# A nanobody interface with a Bacillus DUF3889 protein

## The starting design

The target is a DUF3889 domain-containing protein from an unclassified Bacillus, possibly a single domain of it. All structures here are models, and computation, not experiment, decides whether a mutation strengthens, weakens or maintains binding.

Target: MARNVEYEQRPAPAYAKWGRIAMQETKRKYPNAQIVDYLHVGRKENPKTTTETFKLWLKQAGREFGVYVTIKFDTKTEKLLQLTIKETNR

Starting nanobody: QVQLQESGGGLVQPGGSLRLSCAASGFTLSNYRMRWYRQAPGEEREFVAFINADGSFTNYADSVKGRFTISRDNGKNTLYLQMNSLKPEDTAVYFCVATDRSNRTSWGQGTQVTVSS

Folding the sequences together gives this model.
Amino acid sequence: MARNVEYEQRPAPAYAKWGRIAMQETKRKYPNAQIVDYLHVGRKENPKTTTETFKLWLKQAGREFGVYVTIKFDTKTEKLLQLTIKETNR
Amino acid sequence: QVQLQESGGGLVQPGGSLRLSCAASGFTLSNYRMRWYRQAPGEEREFVAFINADGSFTNYADSVKGRFTISRDNGKNTLYLQMNSLKPEDTAVYFCVATDRSNRTSWGQGTQVTVSS
């Protein structure tokens, strides 16, 4: 065991990879904004497709606004099917 | 009452390192999203780093990316900021910020970091 066990007490949640994708795609769409907060809103799983929803808070030029990032993927293969970004006031 | 107490600030030479700590009392940190902000004299508060409640996700301001690392130890109810390769531009008061699921925020009192030769 090369690492301190205390540092590894929480494995990454299933949504973590999708959260990273949500961050990457949001940064791509808003390259001049800082993402200052992040919330996993929820997961909706159906037999064929699963949807992960995230809320991100952005700051650009003194303005703050939010976006919902919705990621739909194949439940079995985890292939990305759709990603949408919708702005909110906050 | 929710309280956050930063520590670990001080004077350091350029290129040096500091580790800031933020101890939480009056609440369980594991239910909170955590951030570090900083403020230099005469400037607005600036976002530095973010970590979500379970520690699975982090984000950084471009100016500190690759040099600073945010982490949390929910068992010790403590947030950390490891700051490496410090520059004079990093001189500021650093604030720990907690946000609950209802998006209410609580701020610490701040700890001074001064990077000077």
């Amino acid at each position: 065991m090369a690492r301190n066990v205390e540092y590894e007490q929480r494995p990454a949640p299933a949504y973590a990879k999708w959260g990273r994708i949500a961050m990457q795609e949001t940064k791509r769409k808003y390259p001049n904004a800082q993402i200052v907060d992040y919330l996993h809103v929820g997961r909706k799983e159906n037999p064929k497709t699963t949807t992960e929803t995230f809320k991100l808070w952005l700051k650009q030029a003194g303005r703050e606004f939010g976006v919902y990032v919705t990621i739909k993927f194949d439940t079995k293969t985890e292939k990305l099917l759709q990603l949408t970004i919708k702005e909110t006031n906050r | 009452q929710v309280q956050l107490q930063e520590s670990g600030g001080g004077l350091v030479q350029p290129g040096g390192s500091l580790r800031l700590s933020c101890a939480a009392s009056g609440f369980t940190l594991s239910n909170y999203r955590m951030r570090w902000y900083r403020q230099a004299p005469g400037e607005e508060r600036e976002f530095v780093a973010f970590i979500n409640a379970d520690g699975s996700f982090t984000n950084y301001a471009d100016s500190v990316k690759g040099r600073f690392t945010i982490s949390r130890d929910n068992g010790k109810n403590t947030l950390y900021l490891q700051m490496n390769s410090l520059k004079p531009e990093d001189t500021a008061v650093y604030f720990c910020v907690a946000t609950d699921r209802s998006n209410r925020t609580s701020w610490g009192q701040g700890t001074q970091v001064t990077v000077s030769s």

Numbering is sequential along each chain and follows no antibody scheme. The nanobody's CDR2 spans a target helix bearing Gly19, Arg20 and Met23 and a strand that includes Ile35 to Tyr38. Its Arg33 and Arg35 in CDR1 and Phe47 in the framework also meet this strand, while Asn103 in CDR3 reaches target Trp57. Each candidate is made from, and compared with, the best design so far, called the parent.

## Contacts along the strand and helix

The first candidate carries p.Asn59Gln. Binder Asn59 touches target Met23 and hydrogen-bonds to the backbone of Ile35. Computed binding goes down sharply, and no reliable complex emerges. The extra methylene may carry the amide past its backbone partner.

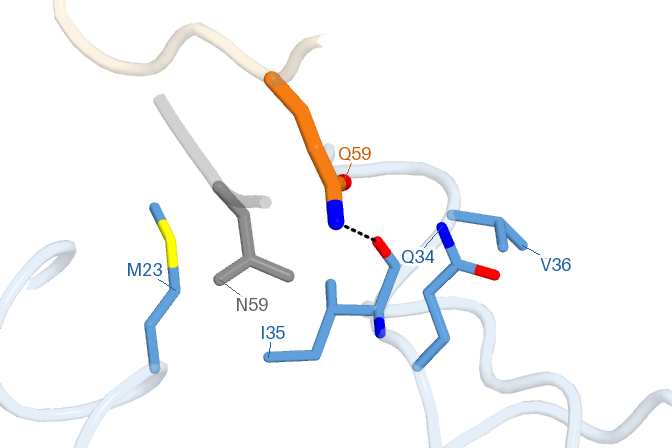
The p.Asn59Gln site near target Met23, Gln34, Ile35 and Val36, with the old side chain gray, the new one orange and target residues blue. These views use one predicted model apiece and draw its polar contacts as dashes; the description keeps to bonds found in a majority of the models.

In p.Arg35Tyr/p.Phe57Ser/p.Asn103Phe, binder Arg35 starts out bonded to the target's Val36 backbone, Phe57 lies against Gly19, Arg20, Met23 and Tyr38, and Asn103 meets Trp57. Computed binding goes far down. The model cannot place this nanobody with confidence, and the loss cannot be assigned to one mutation.

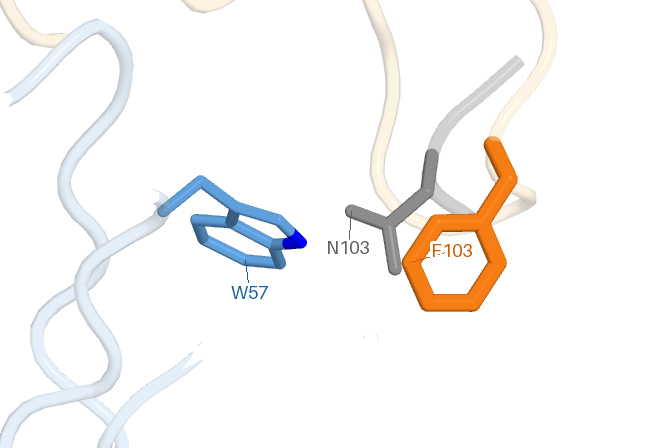
The p.Asn103Phe site beside target Trp57, with the variant laid onto the parent's pose.

The combination p.Arg33Lys/p.Arg35His/p.Phe57Tyr alters the binder's Arg35 and Phe57 again, along with Arg33, which forms a salt bridge with target Asp37 and touches Leu39 and Trp57. Again computed binding goes down steeply, leaving the pose uncertain. These chemically related replacements may disturb close-fitting contacts, but their separate effects are unknown.

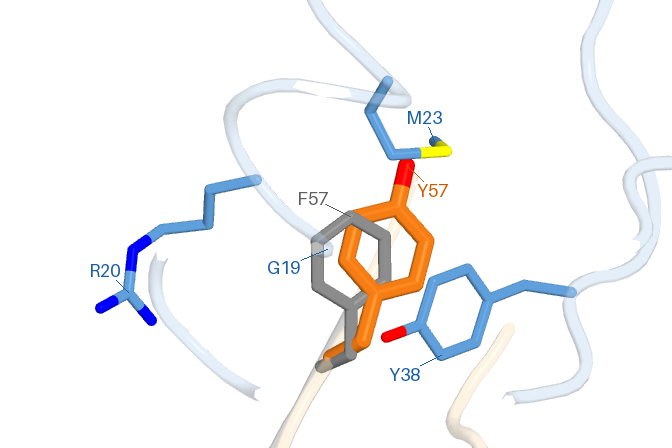
The p.Phe57Tyr site among target Gly19, Arg20, Met23 and Tyr38, with the variant overlaid on the parent's pose.

Next comes p.Asn31Ser/p.Asn52Ser/p.Thr99Ser. Binder Asn31 has no consistent contact, Asn52 rests against target Tyr38, and Thr99 grazes Asp37. Computed binding goes up, and this candidate becomes the parent. The serines keep their predecessors' contacts, but binder Arg35 trades its Val36 bond for contact with Asp37, Phe50 gains Val36, and Arg101 bonds to the Val41 backbone. Smaller side chains may let the loops settle closer, though none can be credited alone.

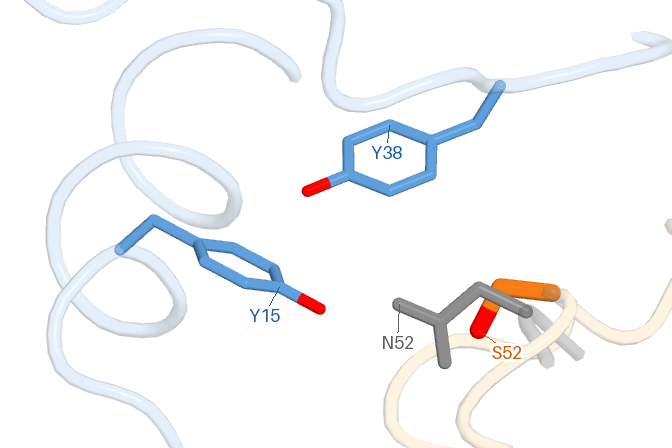
The p.Asn52Ser site with target Tyr15 and Tyr38.

## Around target Trp57 and Arg10

The mutation p.Asn103Gly removes the CDR3 side chain that lies against target Trp57. Computed binding goes down. Glycine makes no lasting contact, and although binder Phe50 gains Ile35 and Arg101 gains Leu39, these apparently cannot offset an uncovered indole ring or a more flexible loop.

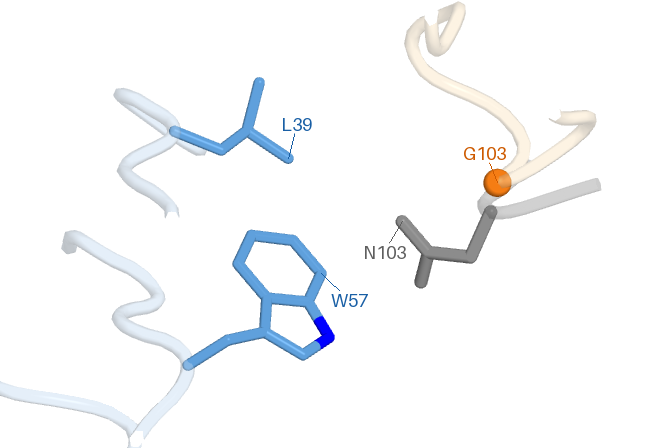
The p.Asn103Gly site near target Leu39 and Trp57.

With p.Gly55Arg, a CDR2 position lacking steady target contact acquires a long, charged side chain. Computed binding is essentially unchanged, so the parent stays. The new arginine sits near the like charge of target Arg10, while binder Arg35 gains a salt bridge to Asp37, Phe50 reaches Ile35 and Asp54 reaches Pro13. Repulsion and added contacts may cancel.

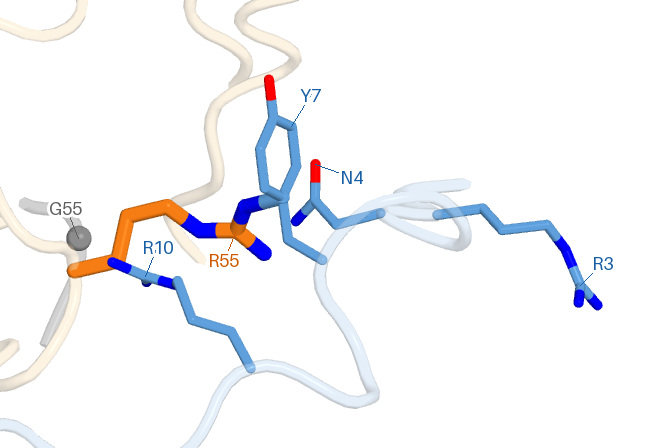
The p.Gly55Arg site with target Arg3, Asn4, Tyr7 and Arg10.

## The strand from Asp37 to Val41

In p.Arg33Ser, the mutated binder arginine is the one that pairs with target Asp37 and lies across Leu39 and Trp57. Computed binding goes down by a wide margin. The pose moves, and serine keeps only a hydrogen bond to Asp37. Binder Arg35 picks up a salt bridge there and a bond to the Val36 backbone, yet apparently cannot replace Arg33's combination of charge and reach.

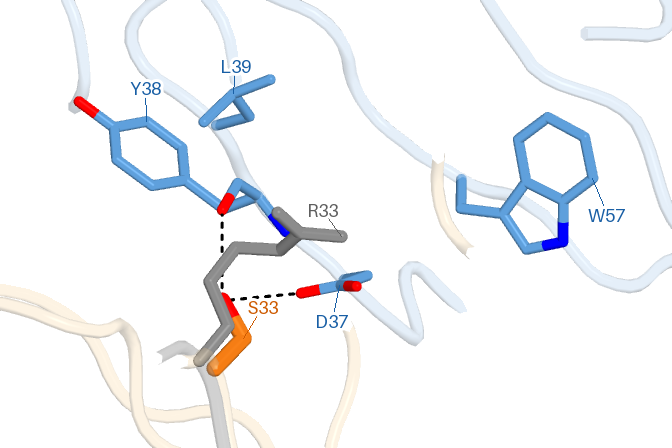
The p.Arg33Ser site with target Asp37, Tyr38, Leu39 and Trp57.

The candidate p.Ser52Val revisits the binder serine beside target Tyr38. Computed binding goes up, and the mutation is carried forward. Valine still meets Tyr38, and its methyl groups probably suit the aromatic ring better than a hydroxyl does. Binder Arg35 and Glu44 also gain salt bridges to Asp37 and Lys59, respectively, and Phe50 reaches Met23.

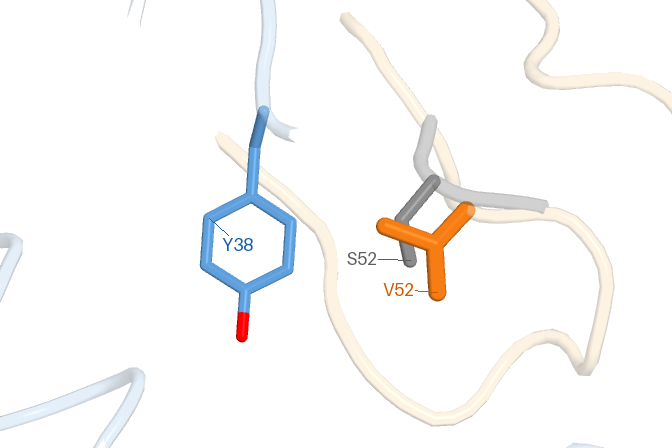
The p.Ser52Val site beside target Tyr38.

In CDR3, p.Arg101Gly replaces the residue that hydrogen-bonds to the target's Val41 backbone. Here computed binding goes down. Glycine holds no contact and the nanobody repositions, its Phe57 losing Gly19 while its Ser71 meets Tyr7. The arginine likely secures this end of the interface.

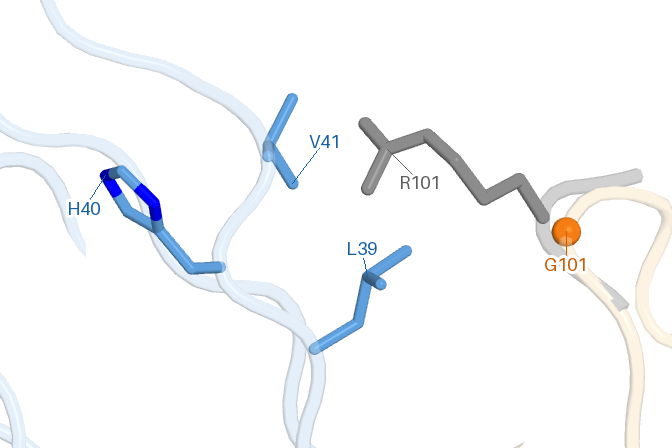
The p.Arg101Gly site near target Leu39, His40 and Val41.

## CDR2 and the helix

The set p.Gly55Ser/p.Phe57Pro/p.Asn103Tyr changes the binder's contact-free Gly55, its Phe57 against target Gly19, Arg20 and Tyr38, and its Asn103 against Trp57. Computed binding goes down greatly. In an altered pose, the serine only brushes Arg10, the proline meets Met23 and Tyr38, and the tyrosine leaves Trp57 to skim Arg90. Proline may distort CDR2, but the mutations' contributions cannot be separated.

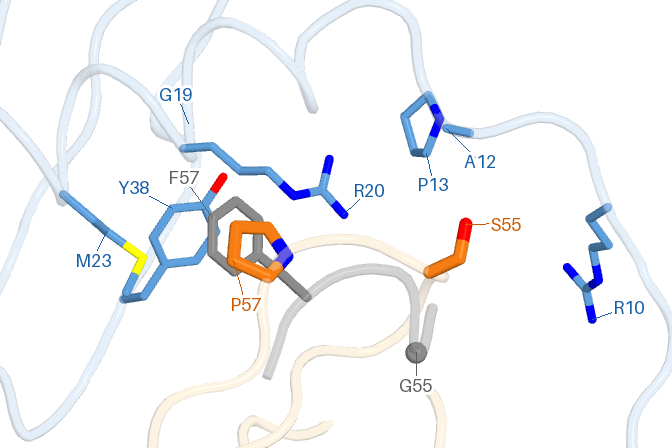
The p.Phe57Pro/p.Gly55Ser sites with target Arg10, Ala12, Pro13, Gly19, Arg20, Met23 and Tyr38.

The mutation p.Asp54Phe replaces the binder's hydrogen-bond partner for target Tyr15. Computed binding holds about level, and the parent is retained. With a shift in pose, the ring settles against target Arg10 and Pro13, perhaps trading a polar contact for packing of similar worth.

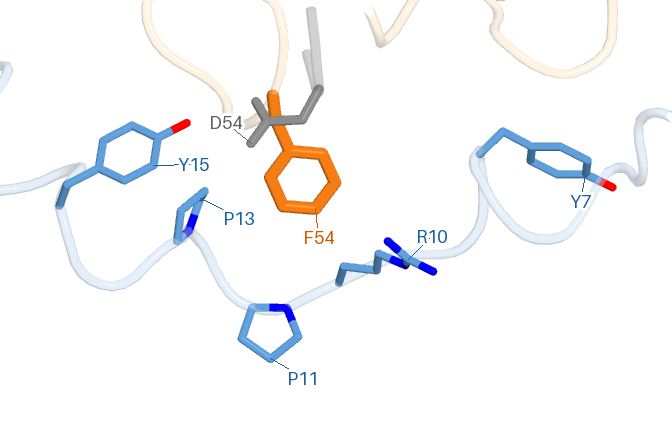
The p.Asp54Phe site with target Tyr7, Arg10, Pro11, Pro13 and Tyr15.

## The patch from Met23 to Tyr38

A single hydroxyl is added by p.Phe50Tyr, on a binder ring that touches target Met23, Ile35, Val36, Asp37 and Tyr38. Computed binding goes down sharply. Tyrosine loses Met23 and Ile35, suggesting that this snug, largely nonpolar spot has no room for a polar tip.

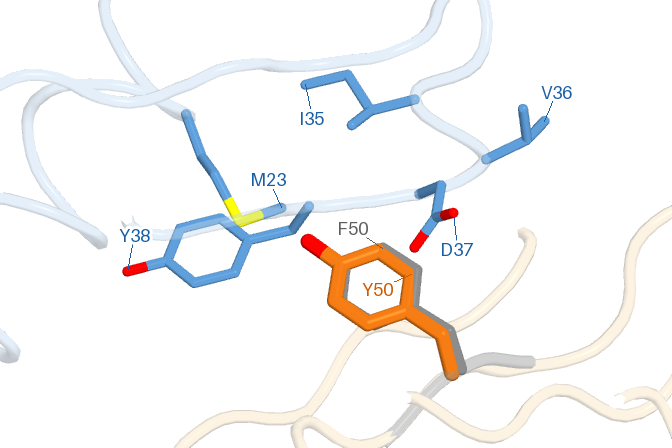
The p.Phe50Tyr site among target Met23, Ile35, Val36, Asp37 and Tyr38.

With p.Arg33Leu, a hydrophobic residue takes the binder position contacting target Asp37, Leu39 and Trp57. Computed binding goes far down, and no dependable pose is found. Like serine, leucine lacks the charge and length that this site seems to need.

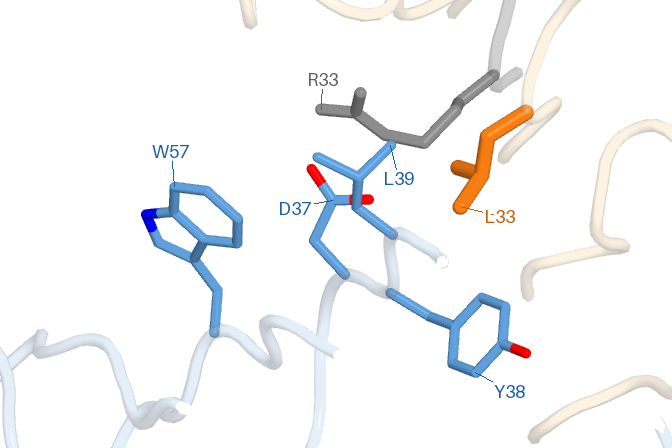
The p.Arg33Leu site with target Asp37, Tyr38, Leu39 and Trp57.

Tested alone, p.Arg35Tyr replaces a binder arginine that now forms a salt bridge with target Asp37. Computed binding goes down heavily, and the model finds no convincing placement. A neutral, rigid ring is probably a poor substitute beside the carboxylate, and may have contributed to the earlier loss with this mutation.

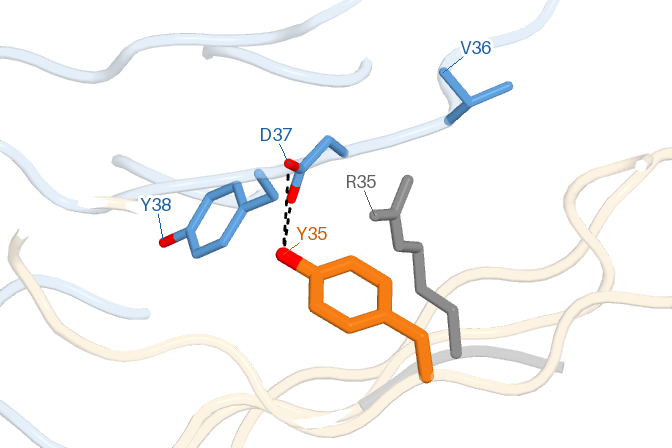
The p.Arg35Tyr site with target Val36, Asp37 and Tyr38.

In p.Phe50Ser/p.Asp54Ile/p.Ser56Arg, the binder residues replaced are Phe50, spanning helix and strand, Asp54, bonded to target Tyr15, and Ser56, against Pro13. The result is that computed binding goes down steeply, with no trustworthy complex. Losing the central ring is a plausible cause, although this candidate does not isolate it.

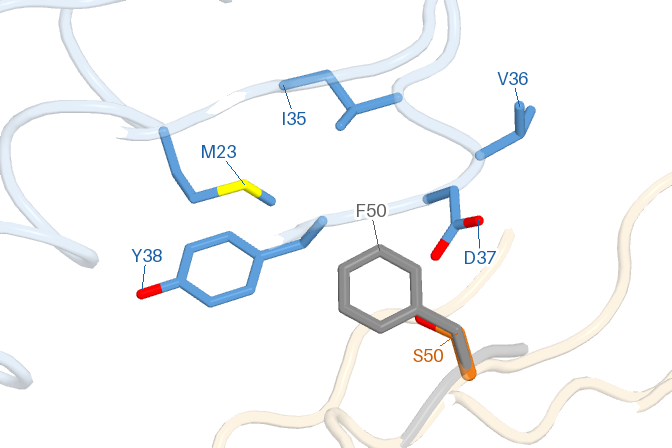
The p.Phe50Ser site among target Met23, Ile35, Val36, Asp37 and Tyr38, with the variant superposed on the parent's pose.

The mutation p.Phe57Ile changes the binder residue lying against target Gly19, Arg20 and Tyr38. Computed binding goes up, making this the new parent. Isoleucine retains Gly19 and Tyr38, while binder Ser56 gains a backbone hydrogen bond to Arg20 and Asp54 loses its bond to Tyr15. A smaller, still hydrophobic side chain may let CDR2 sit better against the helix.

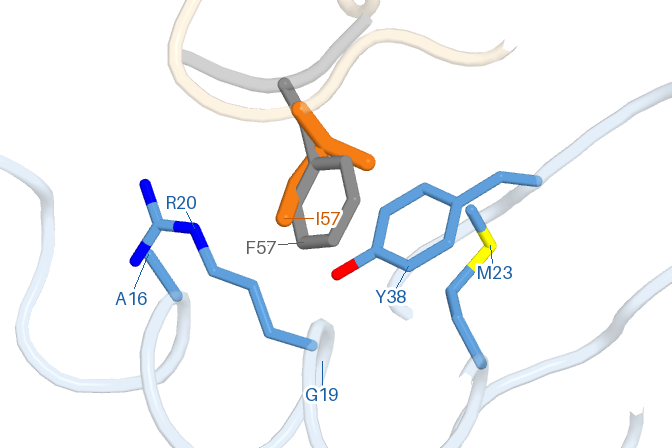
The p.Phe57Ile site with target Ala16, Gly19, Arg20, Met23 and Tyr38.

## The assembled interface

The best design is p.Asn31Ser/p.Asn52Val/p.Phe57Ile/p.Thr99Ser relative to the start. Its computed binding is far higher, and its interface is predicted with confidence.

Final nanobody: QVQLQESGGGLVQPGGSLRLSCAASGFTLSSYRMRWYRQAPGEEREFVAFIVADGSITNYADSVKGRFTISRDNGKNTLYLQMNSLKPEDTAVYFCVASDRSNRTSWGQGTQVTVSS

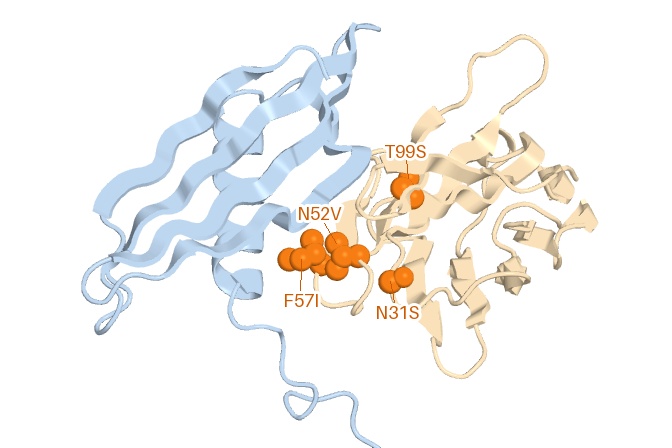
The whole final complex, with the target pale blue, the binder pale orange and side chains differing from the start as orange spheres.

The predictions favor arginines at binder positions 33 and 35, both paired with target Asp37, and an unmodified phenylalanine at 50, bridging Met23 and the strand. Beside target Tyr38 they favor compact, branched hydrophobic residues, valine at binder position 52 and isoleucine at 57. The binder's Asn59 and Arg101 supply hydrogen bonds to the strand's backbone, and its Asn103 covers Trp57. Binder positions 54 and 55 accept the single mutations tried, without predicted gain.

The predictions argue against neutral replacements for the binder's Arg33 or Arg35, a hydroxyl on Phe50, a longer amide at 59, and glycine at 101 or 103.